Engineer: The target is the anti-adapter protein IraM from Enterobacteriaceae: MEWKVVETIASPESGTIFCKVETQYGLNYILWLKGDYYVRTGEIITTSNRGILINDRRRRVWIAQAMPFTSIGWMGFKQKNACPRQPARDGSSVHG
The starting nanobody, numbered sequentially, is: QVQLVESGGGSVQAGGSLRLSCAASGKTSTLRMLGWFRQAPGKEREGVAALLRVFGLTYYADSVKGRFTVSLDNAKNTVYLQMNSLKPEDTALYYCAAARLIGGGFFGPEDYDYWGQGTQVTVSA

Backbone model:
Amino acid sequence: MEWKVVETIASPESGTIFCKVETQYGLNYILWLKGDYYVRTGEIITTSNRGILINDRRRRVWIAQAMPFTSIGWMGFKQKNACPRQPARDGSSVHG
Amino acid sequence: QVQLVESGGGSVQAGGSLRLSCAASGKTSTLRMLGWFRQAPGKEREGVAALLRVFGLTYYADSVKGRFTVSLDNAKNTVYLQMNSLKPEDTALYYCAAARLIGGGFFGPEDYDYWGQGTQVTVSA
Repeated sequence: MEWKVVETIASPESGTIFCKVETQYGLNYILWLKGDYYVRTGEIITTSNRGILINDRRRRVWIAQAMPFTSIGWMGFKQKNACPRQPARDGSSVHG
Repeated sequence: QVQLVESGGGSVQAGGSLRLSCAASGKTSTLRMLGWFRQAPGKEREGVAALLRVFGLTYYADSVKGRFTVSLDNAKNTVYLQMNSLKPEDTALYYCAAARLIGGGFFGPEDYDYWGQGTQVTVSA
């Protein structure tokens, strides 16, 4: 199985990287990754009898959860885990 | 937490078939990876089959590929190993294993949190 990483969201609070991935069959998932490797957009996650490889290399990465992709679910992860913004002098950033 | 109980082992002649079952109980919803391992006398425990639960993806050791099939019945929380075209070298104690994380190796015993007691499979020439 090959998963192309389309987008990632880091969650420092939980030590998790959420990955929106596409399969070669057009199916989309959200993967919850743990470990020491920050997976980047454009990388290929493969699974085989050799285990999990990222761009054909073994990395210290584990899948803690996986779910079918939904736009609402992904938006929720993005809002909860958005990169911190510096408060603007003349306004504030609001995420809803 | 989680308990695993294997059944279905026994004796069979070479070329025969057996189906192993592994009933899981407890907090089974936390399990993401399910595996079958085996250990022959005097040998190290080796991975045989793995199932990545949410994906339904299955992986096999080269020695059993095409002969063994792992499957899961979510409603019964039961993992199966269908073993066809059995050979004397398949003789071993077979263990069911489960993990909360999908590990990088799939066949590394260190990646599994819970283990069954094992069920004996004996294949005579």

Analyst: All structures and outcomes here are model predictions, untested by experiment.

Engineer: Is the V54P/L101M variant predicted to be a poorer binder than the starting design?

Analyst: No, a better one, and it becomes the working design. Pro54 in CDR2 still rests on target Ala66, and Met101 in CDR3 on target Trp62 and Ala64. Binder Phe55 and Phe106 gain contacts with IraM's Ile63 and Ser48, respectively. Proline may stiffen its loop and flexible methionine may fit more snugly, but neither is tested alone.

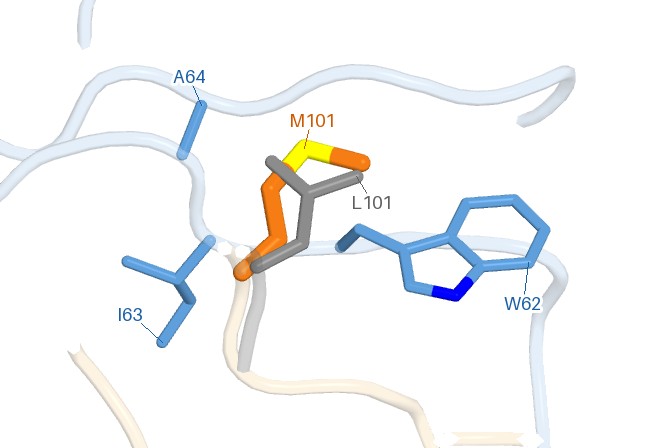
L101M beside target Trp62, Ile63 and Ala64, with the old side chain gray, the new orange and target residues blue. The close-ups each come from a single predicted structure, whose polar contacts are dashed; some don't hold up in repeat predictions, and the text doesn't count them.

Engineer: Would F55I be expected to raise or lower binding relative to the working design?

Analyst: Lower it sharply, most likely. Binder Phe55 covers a hydrophobic patch of target Trp3, Tyr29, Leu31, Ile63 and Ala66, while the variant has no reliable placement. Isoleucine, branched next to the backbone, may be the wrong shape for that patch.

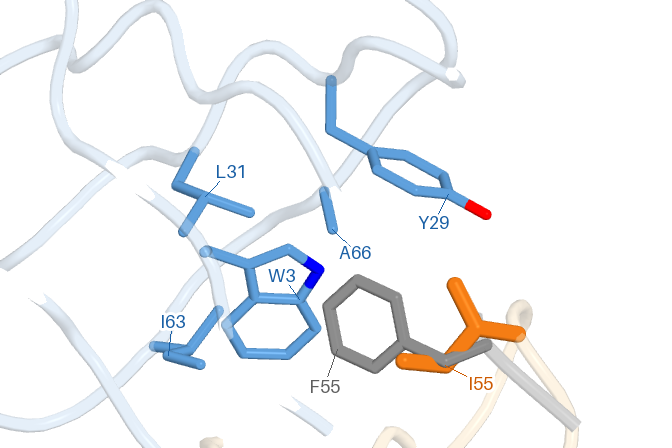
F55I overlaid on the earlier pose, near target Trp3, Tyr29 and Leu31.

Engineer: Choose a label for R100K/G105V in CDR3: beneficial, detrimental or neutral.

Analyst: Beneficial, by prediction, so both swaps carry forward. Binder residue 100 only grazes target Ala64 either way. Val105 leans on target Arg58, which glycine hardly reached, and binder Arg32 adds packing against target Gln65. Valine plausibly suits arginine's hydrocarbon stem, though the credit belongs to the pair.

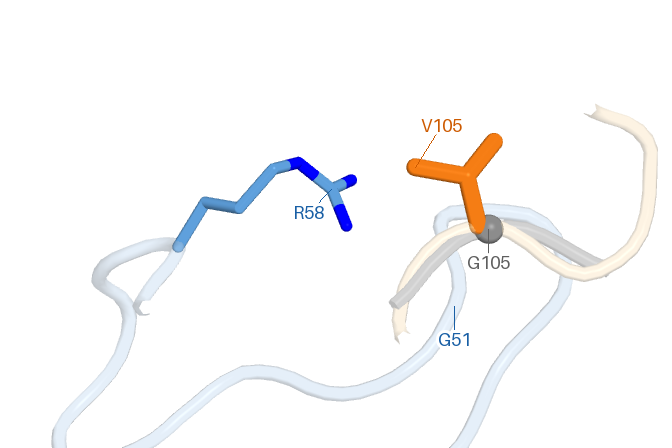
G105V beside target Gly51 and Arg58.

Engineer: Does F55W/V105A lose or gain affinity?

Analyst: It loses predicted affinity. Binder Trp55 touches the same five target residues as phenylalanine, while Ala105 only brushes target Gly51 and Arg58. Losing valine's packing may be the cost, but tryptophan's bulk could also contribute.

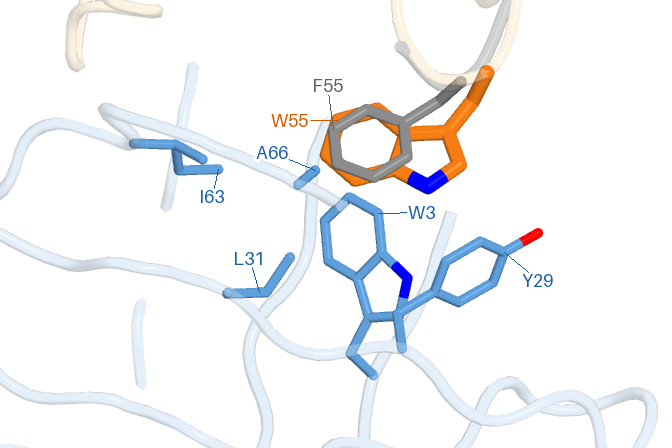
F55W among target Trp3, Tyr29, Leu31, Ile63 and Ala66.

Engineer: How does predicted affinity change with V105N/F106Y?

Analyst: It falls steeply, and the nanobody sits differently. Binder Val105 lay against target Arg58, and Phe106 against target Thr47, Gly51 and Ile52. Now Asn105 finds no stable partner and Tyr106 hydrogen-bonds to target Asn55. Added polarity may disfavor the original fit.

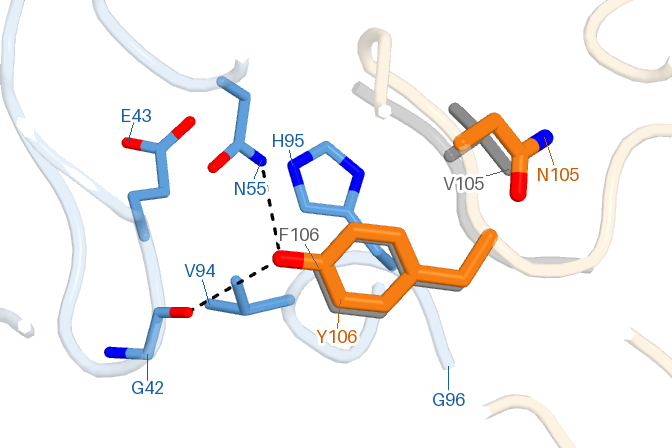
V105N/F106Y near target Gly42, Glu43 and Asn55, with the old binder overlaid on the new pose.

Engineer: Does Y59S retain, exceed or fall short of the working design's binding?

Analyst: It is predicted to fall far short. Tyr59 in CDR2 hydrogen-bonds to both the backbone and side chain of target Thr47, and lies against Thr47 and Ser48. The variant cannot be placed with confidence. Serine keeps a hydroxyl but probably lacks the ring's reach and surface.

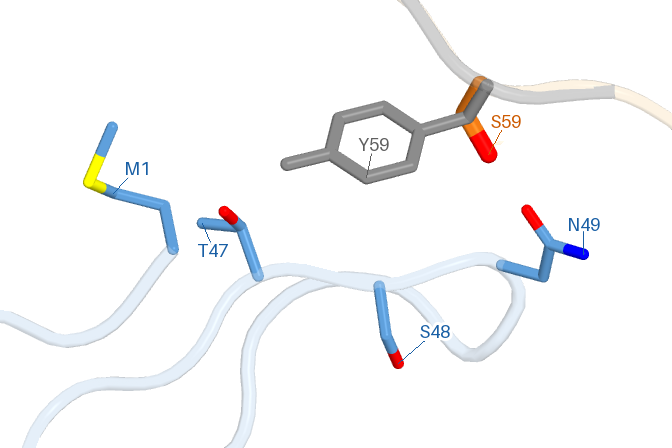
Y59S overlaid on the earlier pose, near target Thr47, Ser48 and Asn49.

Engineer: Is I102W/F107H in CDR3 modelled as a poorer binder?

Analyst: Yes, much poorer, with no dependable binding position. Binder Ile102 pairs backbone to backbone with target Ile63 and nestles against it, whereas Phe107 only skims target Asn49. Tryptophan may crowd that close pairing, although histidine's effect cannot be separated.

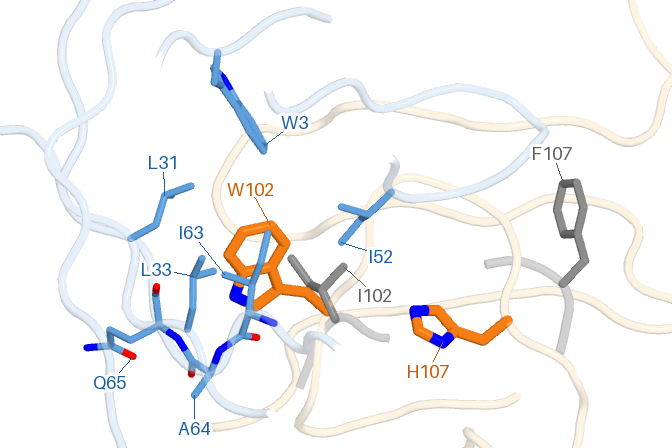
I102W/F107H overlaid on the earlier pose, near target Ile52, Ile63 and Ala64.

Engineer: Would G104P be expected to raise or lower binding?

Analyst: Raise it, most likely, and it joins the working design. Binder Gly104 made backbone hydrogen bonds to target Ile52 and Arg58. Proline keeps the first, gives up the second and sets its ring against target Trp62. Binder Arg32 also gains packing on target Ala64. The extra nonpolar contact and a stiffer CDR3 probably outweigh the lost bond.

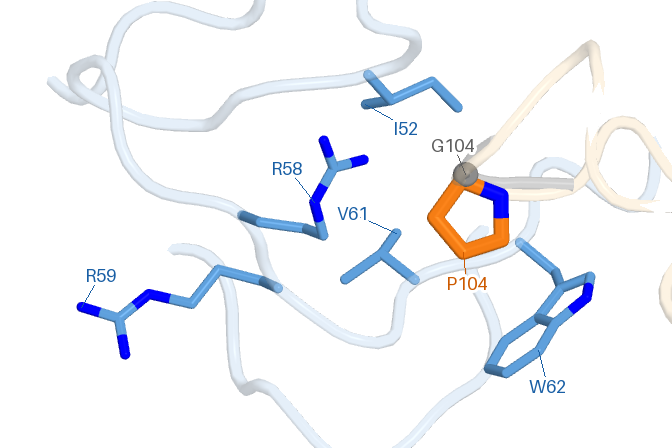
G104P beside target Ile52, Arg58 and Trp62.

Engineer: Is Y59L/D111K beneficial, detrimental or neutral?

Analyst: Strongly detrimental in the prediction. Binder Tyr59 engaged target Thr47 through Asn49, and CDR3's Asp111 hydrogen-bonded to target Trp62. Neither replacement holds a lasting contact, and binder Arg32 loses most of its grip. Leucine has no hydroxyl and lysine cannot accept a hydrogen bond as aspartate does, so both may contribute.

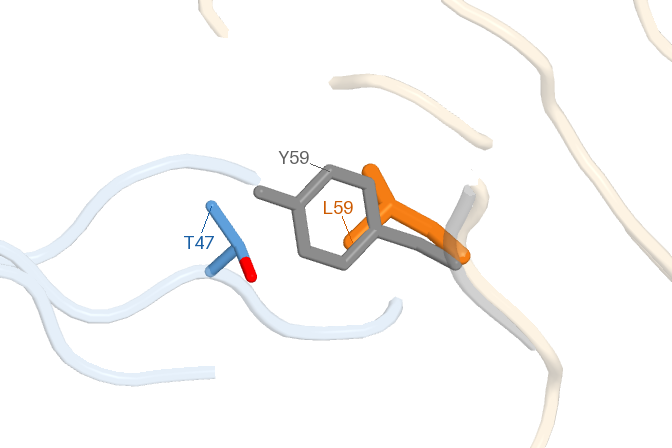
Y59L near target Thr47, with the old binder overlaid on the new pose.

Engineer: Does I102Y/V105Y lose or gain affinity?

Analyst: It loses a great deal, the prediction says. Binder Tyr102 keeps the contacts with target Ile63, and Tyr105 even adds a hydrogen bond to target Arg58. Elsewhere some contacts appear, but binder Arg32, Phe55 and Asp62 lose ones with IraM's Ala64, Leu31 and Asn49, respectively. The larger rings may nudge the interface out of place.

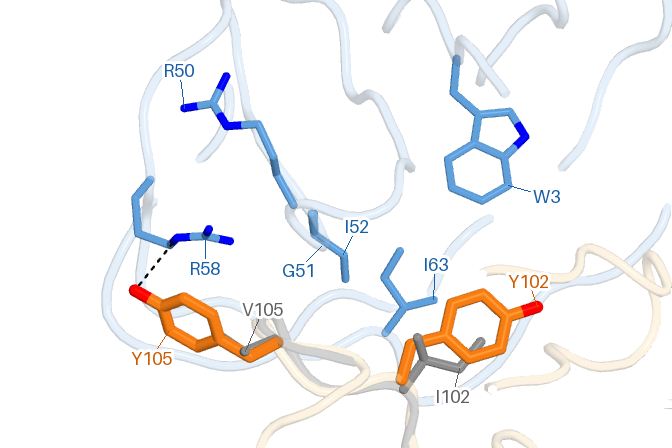
I102Y/V105Y beside target Ile52, Arg58 and Ile63.

Engineer: Describe the change in predicted affinity from F55Y/M101L.

Analyst: It drops heavily. Binder Leu101 touches target Trp62 and Ala64 just as methionine did. Tyr55 hydrogen-bonds to the backbone of target Ala66 and Met67 but leaves Trp3 and Leu31. Satisfying the hydroxyl may draw the ring off its hydrophobic patch, though undoing the methionine swap could matter too.

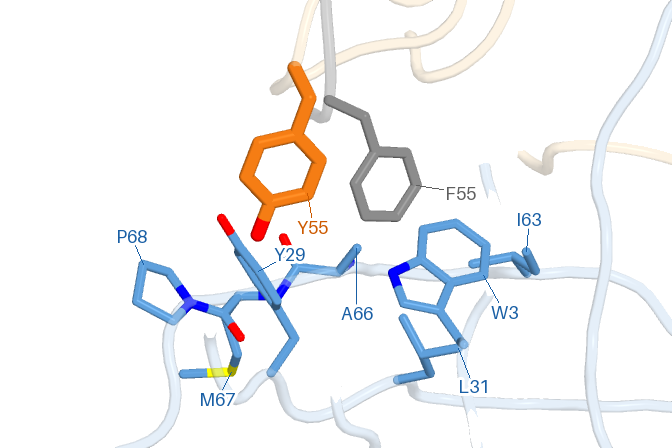
F55Y near target Trp3, Leu31, Ala66 and Met67.

Engineer: Does R32Q/F55L retain, exceed or fall short of the working design's binding?

Analyst: It roughly retains predicted binding, and the working design stands. Arg32 in CDR1 hydrogen-bonded to target Ala64 and Gln65, which glutamine merely brushes. Binder Leu55 keeps target Trp3, Tyr29 and Ala66 but misses Leu31, and binder Asp111 loses its bond to target Trp62. Those bonds may be dispensable, and leucine's shape seems acceptable where isoleucine's was not.

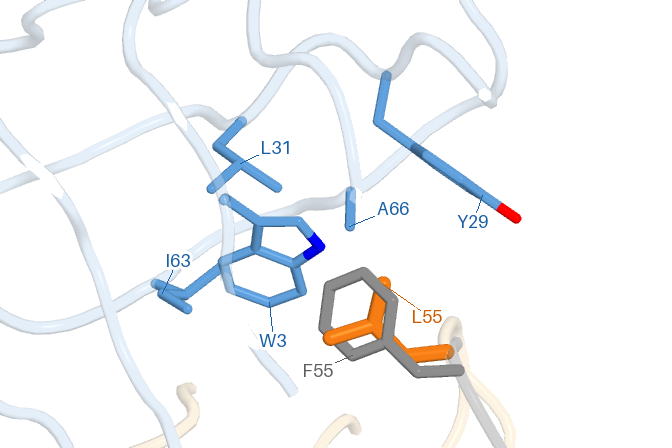
F55L among target Trp3, Tyr29, Leu31 and Ala66.

Engineer: Is M101F predicted to be a poorer binder?

Analyst: No, about equivalent, so methionine stays. Binder Phe101 keeps the contacts with target Trp62 and Ala64 and also reaches Lys34. There seems to be room for a ring here, with no clear reward for it.

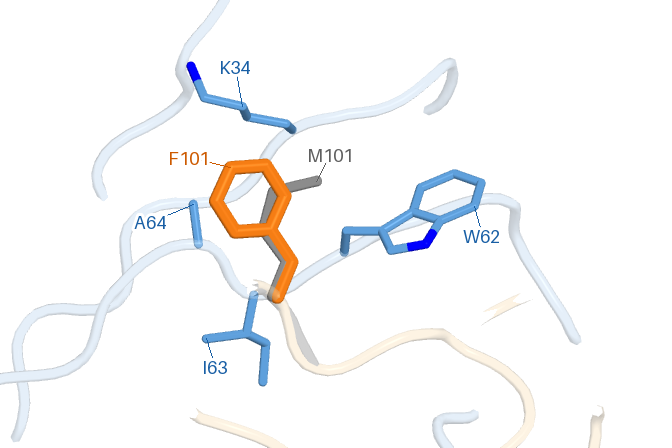
M101F beside target Lys34, Trp62 and Ala64.

Engineer: Would F55Y/P104A be expected to raise or lower binding?

Analyst: Lower it greatly, most likely, and no convincing arrangement emerges. The swaps put a hydroxyl on the binder ring covering target Trp3 and Leu31, and remove the proline lying against target Trp62. Either could hurt, so the blame cannot be assigned.

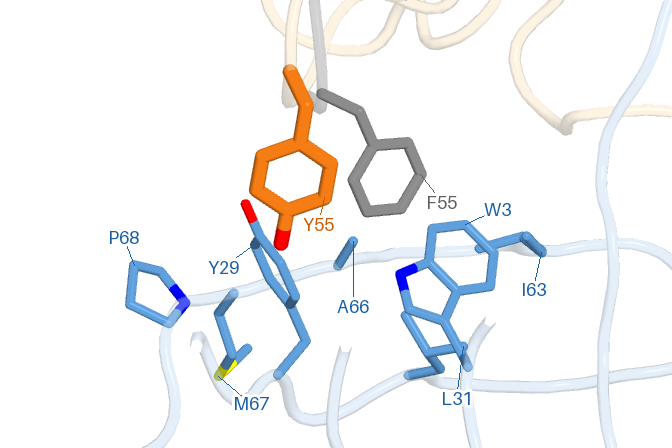
F55Y overlaid on the earlier pose, near target Trp3, Tyr29 and Leu31.

Engineer: Label I102T/F106L: beneficial, detrimental or neutral.

Analyst: Severely detrimental, as computed, with the binding position left uncertain. Threonine brings polarity where binder Ile102 meets target Ile63, and leucine removes the flat ring spanning target Thr47, Gly51 and Ile52. Both plausibly weaken CDR3's nonpolar fit.

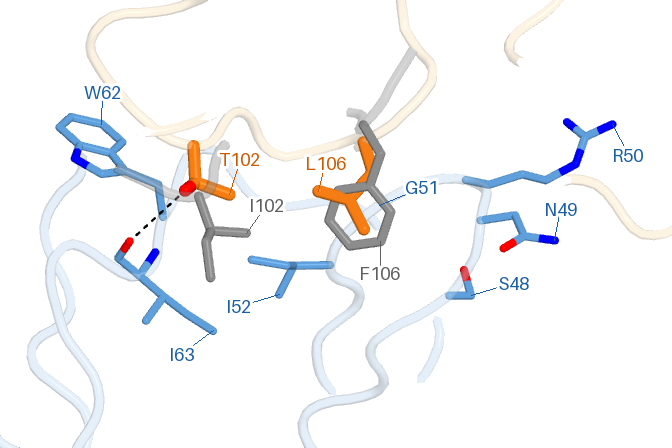
I102T/F106L near target Gly51, Ile52 and Ile63.

Engineer: Does P54M/Y59S lose or gain affinity?

Analyst: It loses much of its predicted affinity. Binder Met54 still touches target Ala66. Ser59 hydrogen-bonds to target Asn49 but abandons Thr47, while binder Phe106 picks up target Arg50 and binder Arg32 loses packing. The new contacts apparently cannot replace tyrosine's, consistent with Y59S alone.

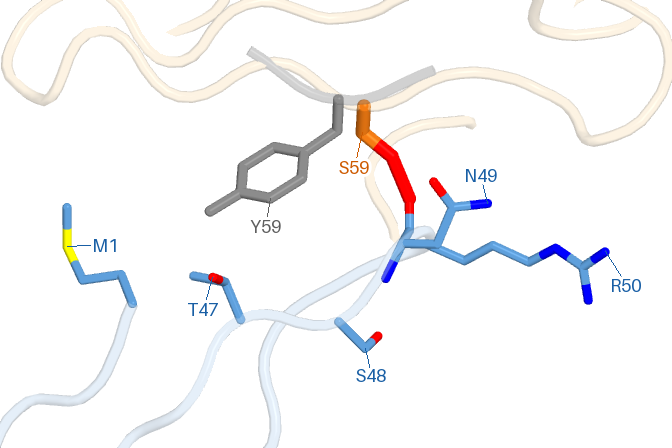
Y59S beside target Thr47, Ser48 and Asn49.

Engineer: What happens to predicted affinity with I102T/F107I?

Analyst: It falls markedly, and the complex has no trustworthy geometry. Binder Ile102 lay against target Ile63, and Phe107 now normally rests on target Asn49. Threonine at 102 appears in two heavy losses, which makes it a suspect, but it is never tested alone.

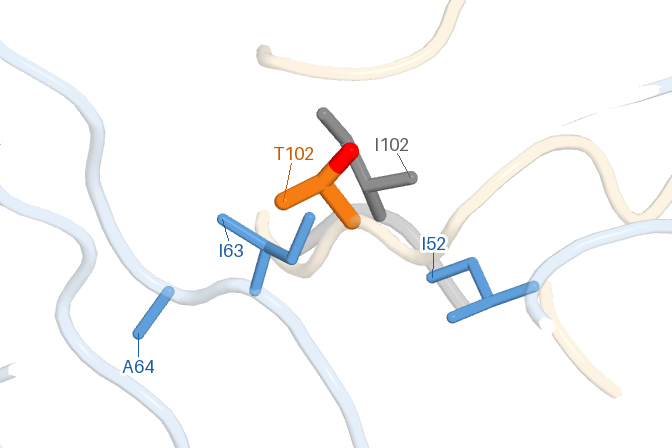
I102T overlaid on the earlier pose, near target Ile52, Ile63 and Ala64.

Engineer: Does I102Y retain, exceed or fall short of the working design's binding?

Analyst: It falls far short in the prediction. Binder Tyr102 keeps both backbone pairing and packing with target Ile63, and binder Met101 gains contact there. However, binder Arg32 loses its hold on target Ala64 and its packing on Gln65. Since R32Q/F55L tolerated similar losses, the contacts do not fully explain this. The ring may simply fit poorly.

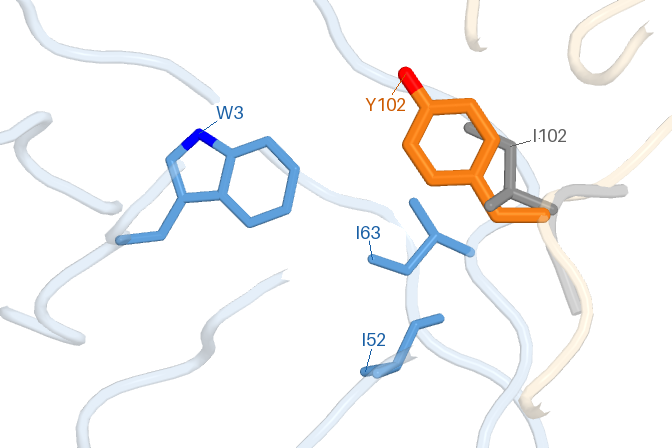
I102Y beside target Trp3, Ile52 and Ile63.

Engineer: Which design is best overall?

Analyst: The one carrying V54P/R100K/L101M/G104P/G105V, predicted to bind far better than the start, with a confidently modelled interface: QVQLVESGGGSVQAGGSLRLSCAASGKTSTLRMLGWFRQAPGKEREGVAALLRPFGLTYYADSVKGRFTVSLDNAKNTVYLQMNSLKPEDTALYYCAAAKMIGPVFFGPEDYDYWGQGTQVTVSA

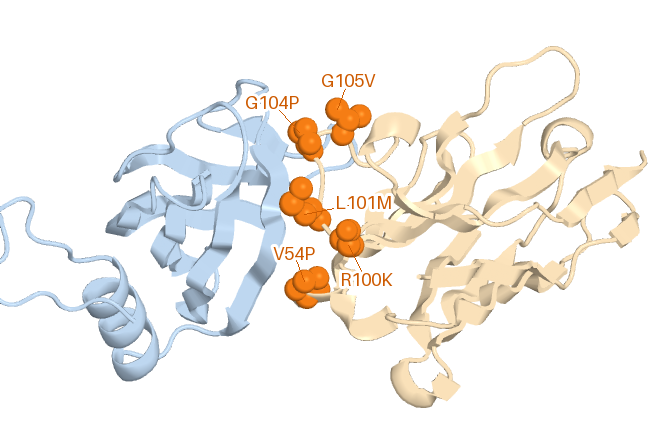
The final complex, with the target pale blue, the binder pale orange and the changed side chains as orange spheres.

Engineer: What does IraM want from a binder?

Analyst: The predictions favor a CDR3 that pairs its backbone with target Ile52 and Ile63 and surrounds those bonds with nonpolar side chains. On the binder, that means isoleucine at 102, proline at 104 against target Trp62, valine at 105 against target Arg58, and phenylalanine at 106 over target Gly51 and Ile52. Methionine and phenylalanine both serve at 101.

In CDR2, they favor Tyr59, whose ring and hydroxyl engage target Thr47, and Phe55 on the patch around target Trp3, Tyr29 and Leu31. Leucine looks tolerable at 55, at least alongside R32Q. Binder Pro54 and Lys100 belong to improving pairs, but their own contributions are unknown.

The clearest swaps to avoid are F55I, Y59S and I102Y, each predicted to be very costly alone. Added polarity at binder positions 55, 102, 105 and 106 also looks unfavorable, mostly on evidence from paired swaps. Several variants gain hydrogen bonds and still fare far worse, so a new bond is no reason to give up a close nonpolar fit.